Mutations in a minibinder designed against the sulfurtransferase subunit TusB

The starting design is a helical minibinder of 79 residues, modelled against TusB, a sulfurtransferase complex subunit from Alishewanella. All structures and outcomes described here are computational predictions, and none comes from an experiment.

Target sequence: MKLITLTQPRFELQMLSACCAPEDRILLRQDAVYLCLQADLSLPVPVLALASDVNWRQITPLAQVELIDDARWVALSAQAKQNLLWN

Starting binder sequence: GIYDVLNIVKNAKSLEEAKEKLKELVENMSDEELEELARKTKITVRIFKEEGPPSNMMLAMAFYFLLGLVLAERKRRGQ

In silico complex, binder last:
Amino acid sequence: MKLITLTQPRFELQMLSACCAPEDRILLRQDAVYLCLQADLSLPVPVLALASDVNWRQITPLAQVELIDDARWVALSAQAKQNLLWN
Amino acid sequence: GIYDVLNIVKNAKSLEEAKEKLKELVENMSDEELEELARKTKITVRIFKEEGPPSNMMLAMAFYFLLGLVLAERKRRGQ
């Protein structure tokens, strides 16, 4: 499993999709959590968002994303075979 | 392993209690467990630096302390 992290709400979908395997996960951090406001957000793998980043920005998610806390984030990052920061 | 660290931080009443428990955990680890924890701790701290630390300050500080702890213990064991 790769954990692919976005820190900005802009990304190239075709390139991101080409890097995703079915077992991978996308994590929204920092300003990328604004993607949670897109109710029709469609990414190739399940999408997670760090709850503290969402809450700090006072976002009410409309997209189908799973909120995870800091401890879960650390556990996932430590378990992943790769951690990729998608700039 | 990493889940033991997360449990220690979750249950600690202070950073000092967390540090004491982490020292005990690391001292009692096998060489193989310590190598694995050191590797995972390096990854975690790198992610904190690249993406920003968690807002949970005790968790962040515990991992910065743990990095120094595991490296010192490996050096003490000649690793």

The binder rests mainly on the target helix running from Asp70 to Gln79. Tyr3 and Leu6 of the binder's first helix lie against it, as do Lys40, Thr44, Ile47 and Phe48 of the third and Leu59 and Phe63 of the fourth. Binder Glu51 and the loop that follows reach the target's Thr5, Arg29, Gln30, Asp70 and Trp73. Each step mutates the binder and is compared with the working design, the best found up to that point.

The first step puts glutamine in place of Glu51, which ends the third helix, touching target Thr5 and making a backbone hydrogen bond to target Gln30. The variant is superior by the score and becomes the working design. Gln51 keeps both contacts and adds a backbone hydrogen bond to target Arg29. A neutral side chain of the same length may let this end of the helix settle more closely.

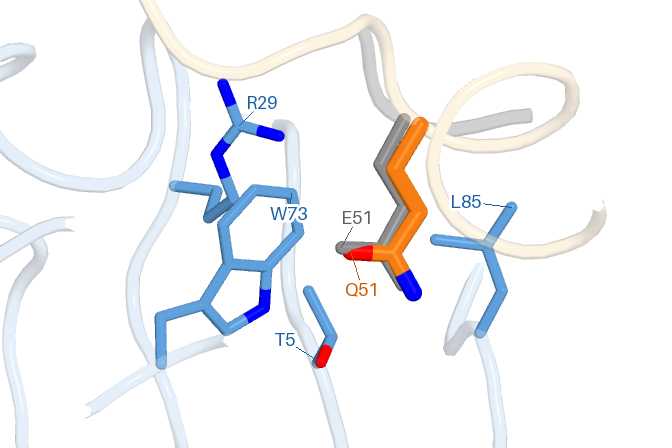
Glutamine in place of Glu51 near target Thr5, Arg29, Trp73 and Leu85, with the old side chain gray, the new one orange and target residues blue. Throughout, dashed lines are the polar contacts of just the one model drawn; some don't hold up in repeat predictions, and the text doesn't count them.

Next comes glycine in place of Pro53, a loop residue that only grazes target Arg29 and Trp73. The predicted effect is strongly negative, and the mutation is dropped. The variant cannot be placed reliably on the target. Proline restricts the backbone whereas glycine frees it, so Pro53 probably holds its neighbours in position.

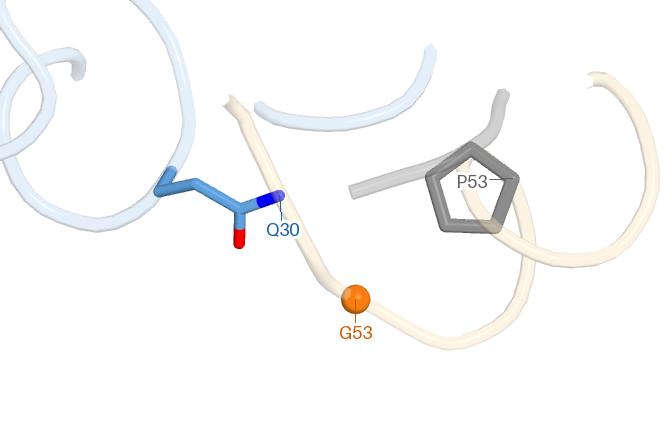
Glycine in place of Pro53 near target Gln30, with the variant overlaid on the earlier pose.

Lysine is then tried in place of Glu27, which lies in the second helix and has no lasting contact with the target. The mutation is predicted to be harmless but brings no gain, so the working design stands. Lys27 also stays clear of the target, which likely explains why reversing the charge matters so little.

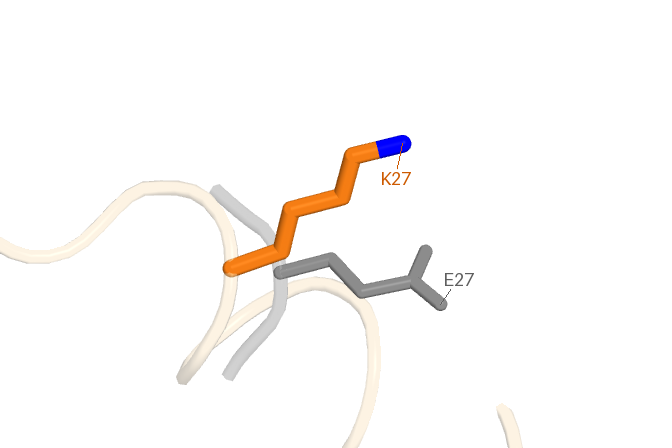
Lysine in place of Glu27, with no target residue near enough to be drawn.

The following step pairs methionine in place of Tyr3 with leucine in place of Phe48. The tyrosine lies against target Ala75 and hydrogen-bonds to Gln79, while the phenylalanine covers target Trp73 and Val74. The variant is a much poorer predicted binder and is set aside. No dependable binding arrangement emerges. Losing the aromatic rings and the tyrosine hydroxyl plausibly loosens the fit, though either mutation could be responsible.

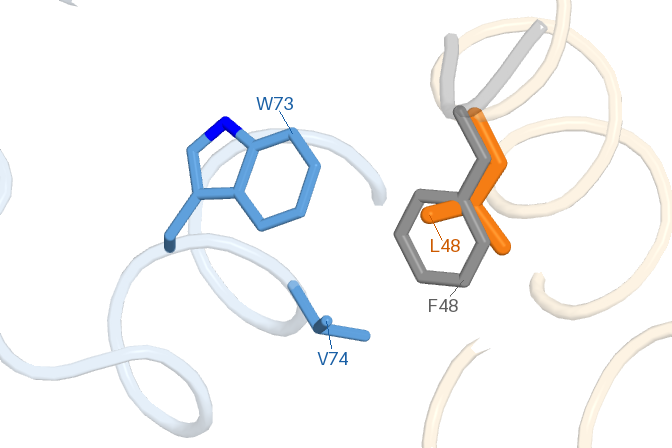
Leucine in place of Phe48 beside target Trp73 and Val74.

Valine in place of Met29 is combined with isoleucine in place of Thr44. The methionine sits in a loop without a steady target contact, and the threonine meets target Val74. This pair is far superior by the score, and both mutations enter the working design. Val29 remains off the interface, while Ile44 rests on target Val74. Exchanging threonine's hydroxyl for hydrocarbon should suit that nonpolar partner, but an indirect contribution from Val29 cannot be excluded.

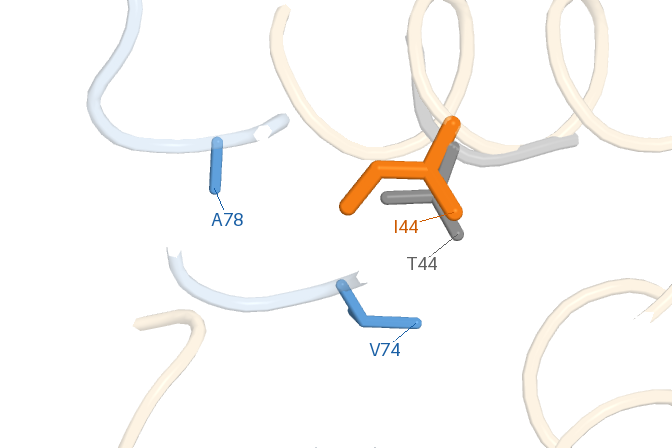
Isoleucine in place of Thr44 beside target Val74 and Ala78.

Another step introduces lysine in place of Arg39 and serine in place of Asn56. The arginine has no regular target partner, while the asparagine leans on target Asp70 and bonds to it through the backbone. The predicted effect is neutral, and neither mutation is kept. Lys39 stays off the interface, and Ser56 retains the hydrogen bond without the packing, suggesting that the backbone does the more important work here.

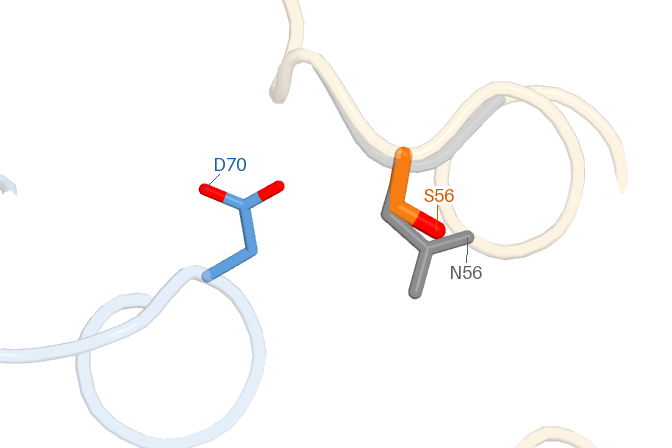
Serine in place of Asn56 beside target Asp70.

Lysine in place of Leu6, isoleucine in place of Phe48 and glycine in place of Gln51 are tested together. The leucine touches target Ala71, Val74 and Ala75, the phenylalanine target Trp73 and Val74, and the glutamine target Thr5, Arg29 and Gln30. The combination is predicted to be very harmful and is discarded. Its position on the target is uncertain. A charge on a nonpolar patch, a lost ring and a more flexible helix end are all possible causes.

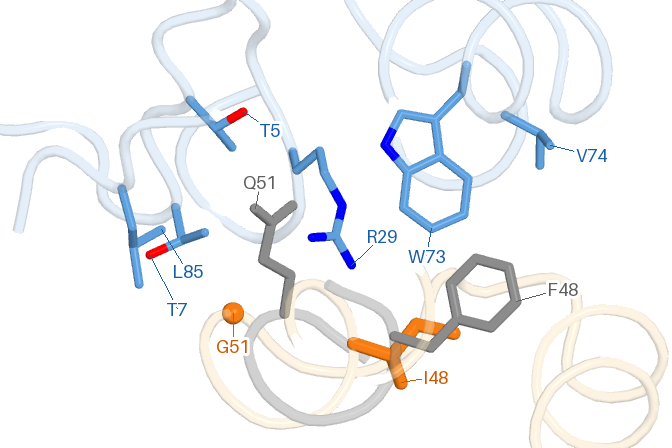
Glycine in place of Gln51 and isoleucine in place of Phe48, with target Thr5, Thr7, Arg29, Trp73, Val74 and Leu85.

In the fourth helix, asparagine goes in place of Leu59, which touches target Asp70, and leucine in place of Phe63, which touches target Val74. The result is far inferior by the score and is not retained. Asn59 touches and hydrogen-bonds to target Asp70, and the binder's loop gains bonds to target Arg29 and Asp53. However, Leu63 scarcely reaches target Val74, binder Phe48 loses it, and binder Ile2 shifts onto it from Ala78. Gln51 also loses its bond to target Arg29. The new polar contacts apparently cannot compensate for the disturbed nonpolar packing.

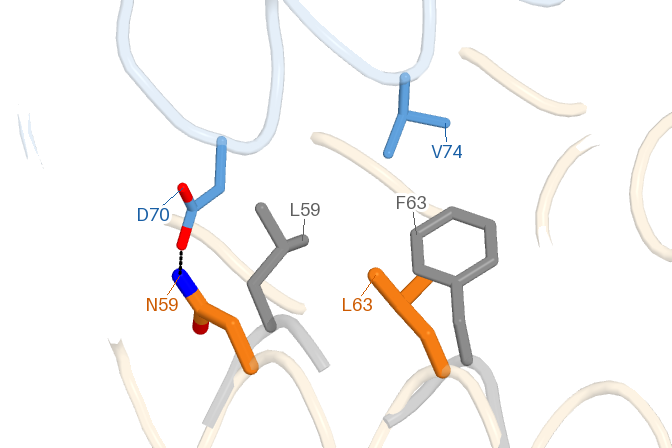
Asparagine in place of Leu59 and leucine in place of Phe63 near target Asp70 and Val74, with the old binder overlaid on the new pose.

Alanine in place of Tyr3 then accompanies tyrosine in place of Leu59. The original residues contact target Ala75 and Gln79, and target Asp70, respectively. This variant is a poorer predicted binder, so the working design is unchanged. Ala3 no longer holds the target. Tyr59 lies on target Ala71, which binder Leu6 leaves, and binder Ser55 gains a hydrogen bond to target Asp70. The lost anchor at position 3 and the extra bulk at 59 may each contribute.

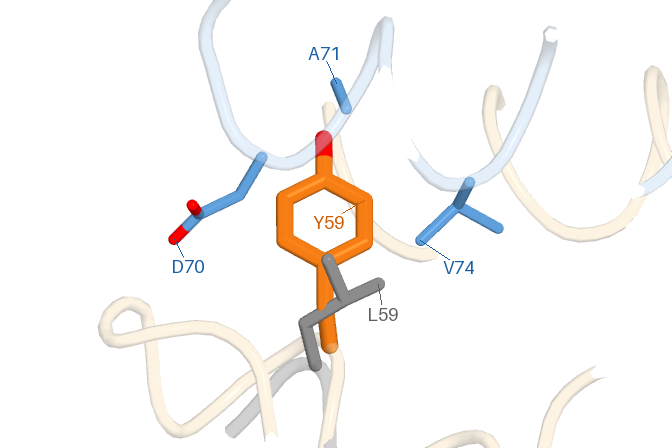
Tyrosine in place of Leu59 near target Asp70, Ala71 and Val74.

The next variant has tryptophan in place of Lys40, tyrosine in place of Ile44 and lysine in place of Pro54. Lys40 rests on target Ala78, Ile44 on target Val74, and Pro54 on target Asp70 and Trp73. The predicted effect is strongly negative, and all are dropped. The modelled complex has no trustworthy arrangement. The large rings may crowd the target helix, and the loop may lose its shape without the proline.

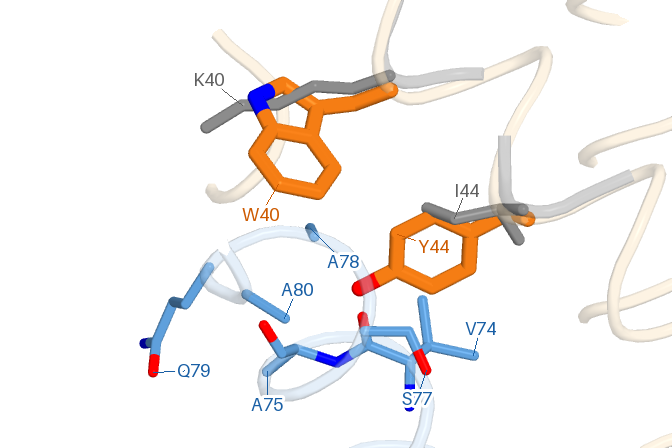
Tyrosine in place of Ile44 and tryptophan in place of Lys40, overlaid on the earlier pose beside target Val74, Ala75 and Ser77 to Ala80.

Glutamate in place of Ile2 is paired with arginine in place of Ile43. Ile2 touches target Ala78, whereas Ile43 only brushes target Asn83. The pair is predicted to be harmful and is not adopted. Glu2 still touches target Ala78, and Arg43 hydrogen-bonds to the target backbone at Ser77, Ala78 and Ala80. Binder Ile44 gains contact with target Ser77 and Ala78, but Tyr3 leaves target Ala75. Shedding water from the new charges may cost more than the added bonds return.

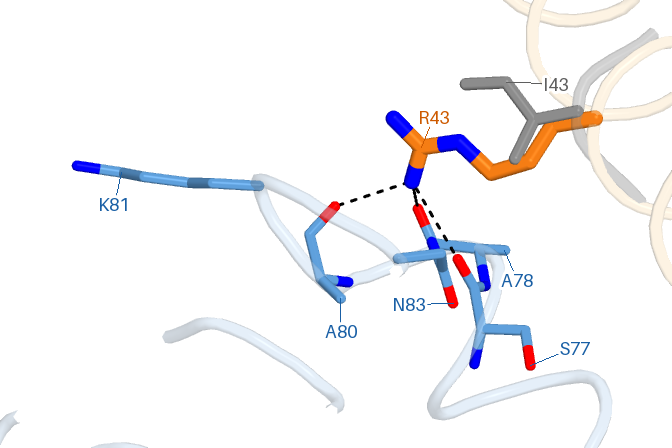
Arginine in place of Ile43 near target Ser77, Ala78, Ala80, Lys81 and Asn83.

Tyrosine is next placed where the binder has Gly52, a loop residue with a backbone hydrogen bond to target Arg29. The variant is far inferior by the score and is set aside. Tyr52 keeps that bond and lies against target Gln30, but Gln51 loses its bond to target Gln30 and Tyr3 its bond to target Gln79. The turn probably relies on glycine's small size or its freedom to adopt unusual backbone angles.

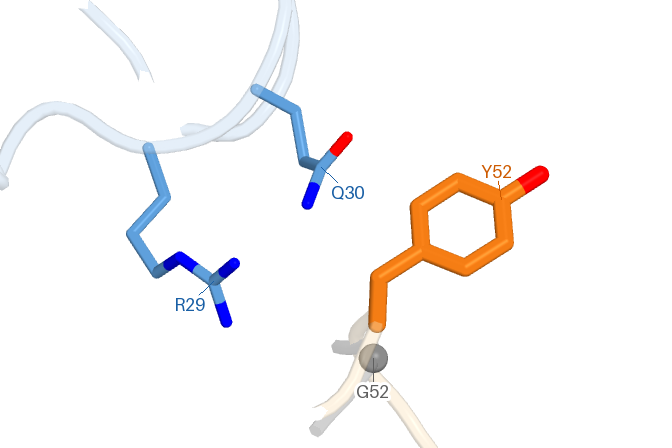
Tyrosine in place of Gly52 beside target Arg29 and Gln30.

Lysine in place of Glu27 returns, now with alanine in place of Glu50 and asparagine in place of Ala60. Of the old residues, only Glu50 meets the target, lightly, at Leu85. The predicted effect is positive, and all three mutations join the working design. Ala50 still just grazes target Leu85, and Lys27 and Asn60 form no steady contacts, so the contacts do not explain the result. Lys27 alone was neutral earlier, which tentatively points to the other mutations or to the combination.

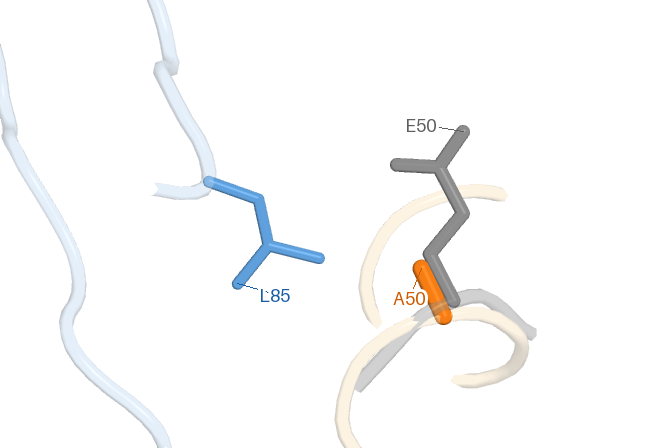
Alanine in place of Glu50 near target Leu85.

The following step tests phenylalanine in place of Ile44, which rests on target Val74. This makes a much poorer predicted binder, and isoleucine stays. Phe44 touches target Ser77 and Ala78 as well as Val74, so wider contact need not mean a better fit. The site probably suits a compact branched side chain better than a rigid ring, consistent with the earlier variant containing Tyr44.

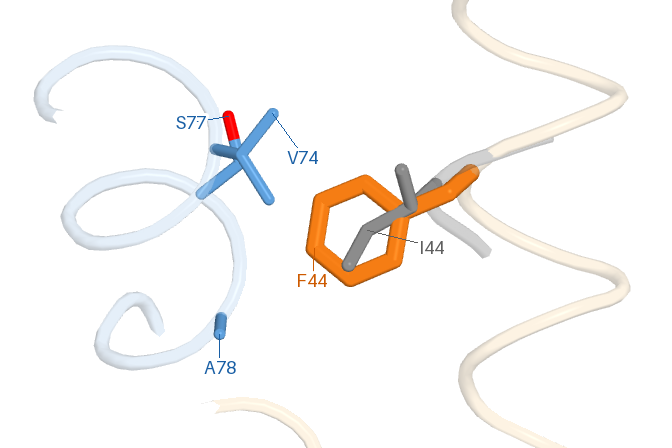
Phenylalanine in place of Ile44 beside target Val74, Ser77 and Ala78.

Methionine in place of Leu6 comes with leucine in place of Gln51. Leu6 now touches target Val74 and Ala75, while Gln51 touches target Thr5 and makes backbone bonds to Arg29 and Gln30. The pair is predicted to be very harmful and is discarded. Met6 lies on target Ala71 and Val74. Leu51 keeps the bond to target Gln30 but trades Thr5 for Trp73 and Leu85, and neither it nor Gly52 bonds to target Arg29. Leucine may draw the turn toward nonpolar neighbours, although Met6 could share the responsibility.

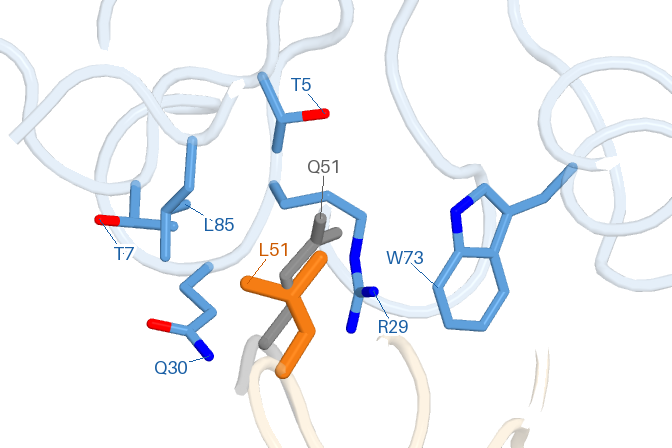
Leucine in place of Gln51 among target Thr5, Thr7, Arg29, Gln30, Trp73 and Leu85.

Glutamate is then tried in place of Leu59, which in this working design touches both Asp70 and Val74 of the target. The predicted effect is strongly negative, and leucine is retained. The variant finds no well-defined position. Glutamate would bring a negative charge next to the target's aspartate and withdraw nonpolar cover from its valine, and both are likely to be costly.

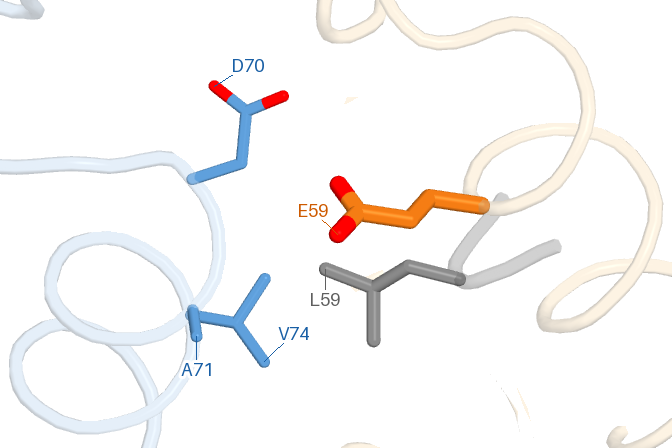
Glutamate in place of Leu59 near target Asp70, Ala71 and Val74.

Another variant carries valine in place of Ile2, valine in place of Ala50 and asparagine in place of Gln51. Ile2 touches target Ala78, Ala50 grazes target Leu85, and Gln51 engages target Thr5, Arg29 and Gln30. The variant is inferior by the score and is not kept. Both valines preserve the previous contacts, and binder Pro53 gains a backbone bond to target Arg29. Asn51 holds Arg29 but loses Thr5 and Gln30 on the target, so it may be too short, though its effect is not isolated.

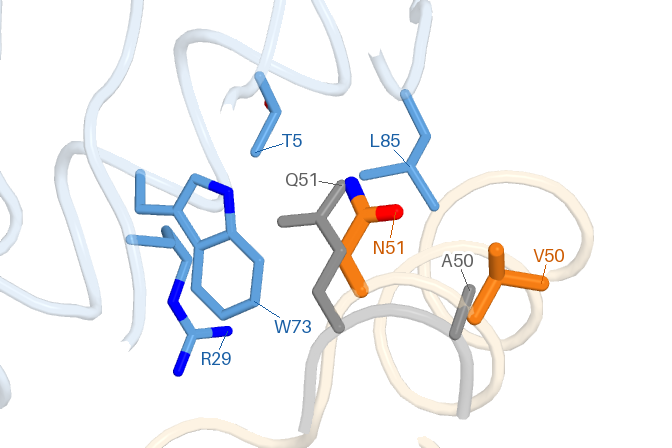
Asparagine in place of Gln51 and valine in place of Ala50, with target Thr5, Arg29, Trp73 and Leu85.

Valine in place of Ile2 is also tested with arginine in place of Lys40 and glutamate in place of Ser55. Ile2 and Lys40 touch target Ala78, and the lysine bonds to its backbone. Ser55 hydrogen-bonds to target Ser52 and, through the backbone, to target Asp70. The result is a poorer predicted binder and is dropped. Val2 and Arg40 keep the old contacts, while Glu55 retains the backbone bond but merely touches target Ser52. The lost bond and an added negative charge near target Asp70 are plausible causes, though Val2 appears in both this variant and the previous one.

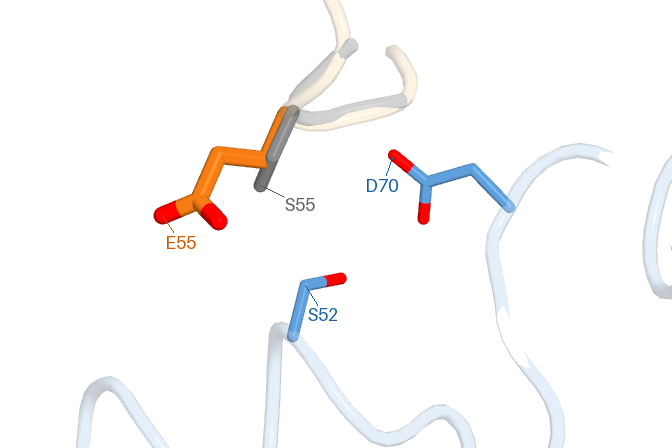
Glutamate in place of Ser55 beside target Ser52 and Asp70.

Serine in place of Gln51 is combined with lysine in place of Leu59. The glutamine contacts target Thr5, Arg29 and Gln30, and the leucine target Asp70 and Val74. The pair is predicted to be very harmful, and the working design stands. No reliable placement is found. Serine may be too short to reach target Thr5, and lysine, although opposite in charge to target Asp70, is probably a poor substitute for leucine against Val74.

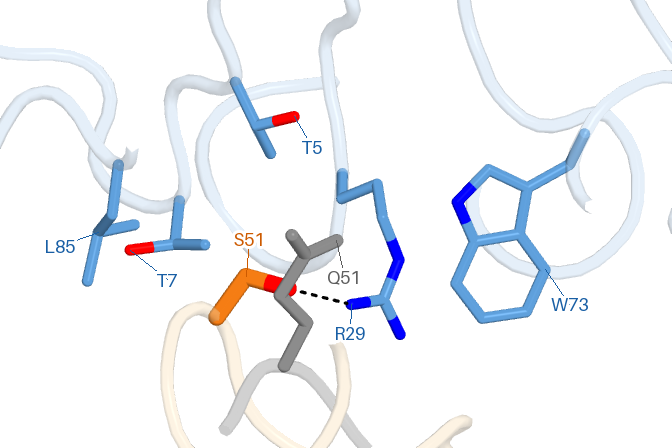
Serine in place of Gln51 near target Thr5, Thr7, Arg29, Trp73 and Leu85.

The best design overall therefore differs from the start by Lys27, Val29, Ile44, Ala50, Gln51 and Asn60. It is far superior to the starting design by the score, and its interface is predicted with confidence.

Final binder sequence: GIYDVLNIVKNAKSLEEAKEKLKELVKNVSDEELEELARKTKIIVRIFKAQGPPSNMMLNMAFYFLLGLVLAERKRRGQ

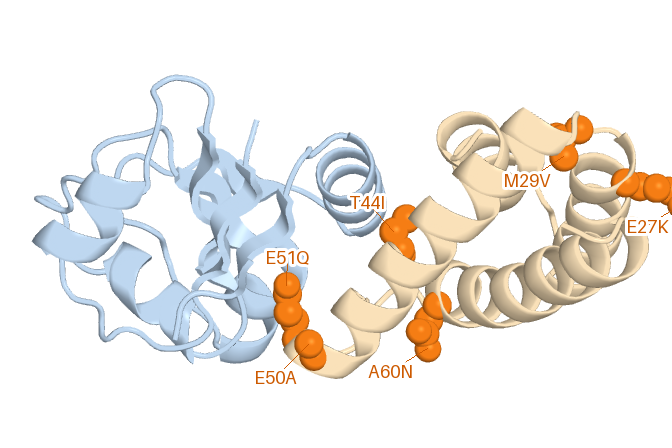
The final complex, with the target pale blue, the binder pale orange and side chains that differ from the start as orange spheres.

The predictions favor a binder that encloses target Val74 and its neighbours with closely fitted nonpolar side chains: leucine at binder positions 6 and 59, isoleucine at 44 and 47, and phenylalanine at 48 and 63. Toward the end of the target helix, they favor Tyr3 against Ala75 and Gln79, with Ile2 and Lys40 on Ala78. Several of these preferences rest on combined mutations, and Ile47 was never varied.

At the other edge, the predictions favor neutral glutamine at binder position 51, reaching target Thr5, followed by a loop that keeps Gly52, Pro53, Pro54 and Ser55. This stretch supplies backbone hydrogen bonds to target Arg29, Gln30 and Asp70, while position 56 accepts either asparagine or serine. The predictions argue against aromatic rings at position 44, polar or charged residues at 59, bulk at 52 and glycine at 53, and against extra hydrogen bonds gained at the expense of the nonpolar fit.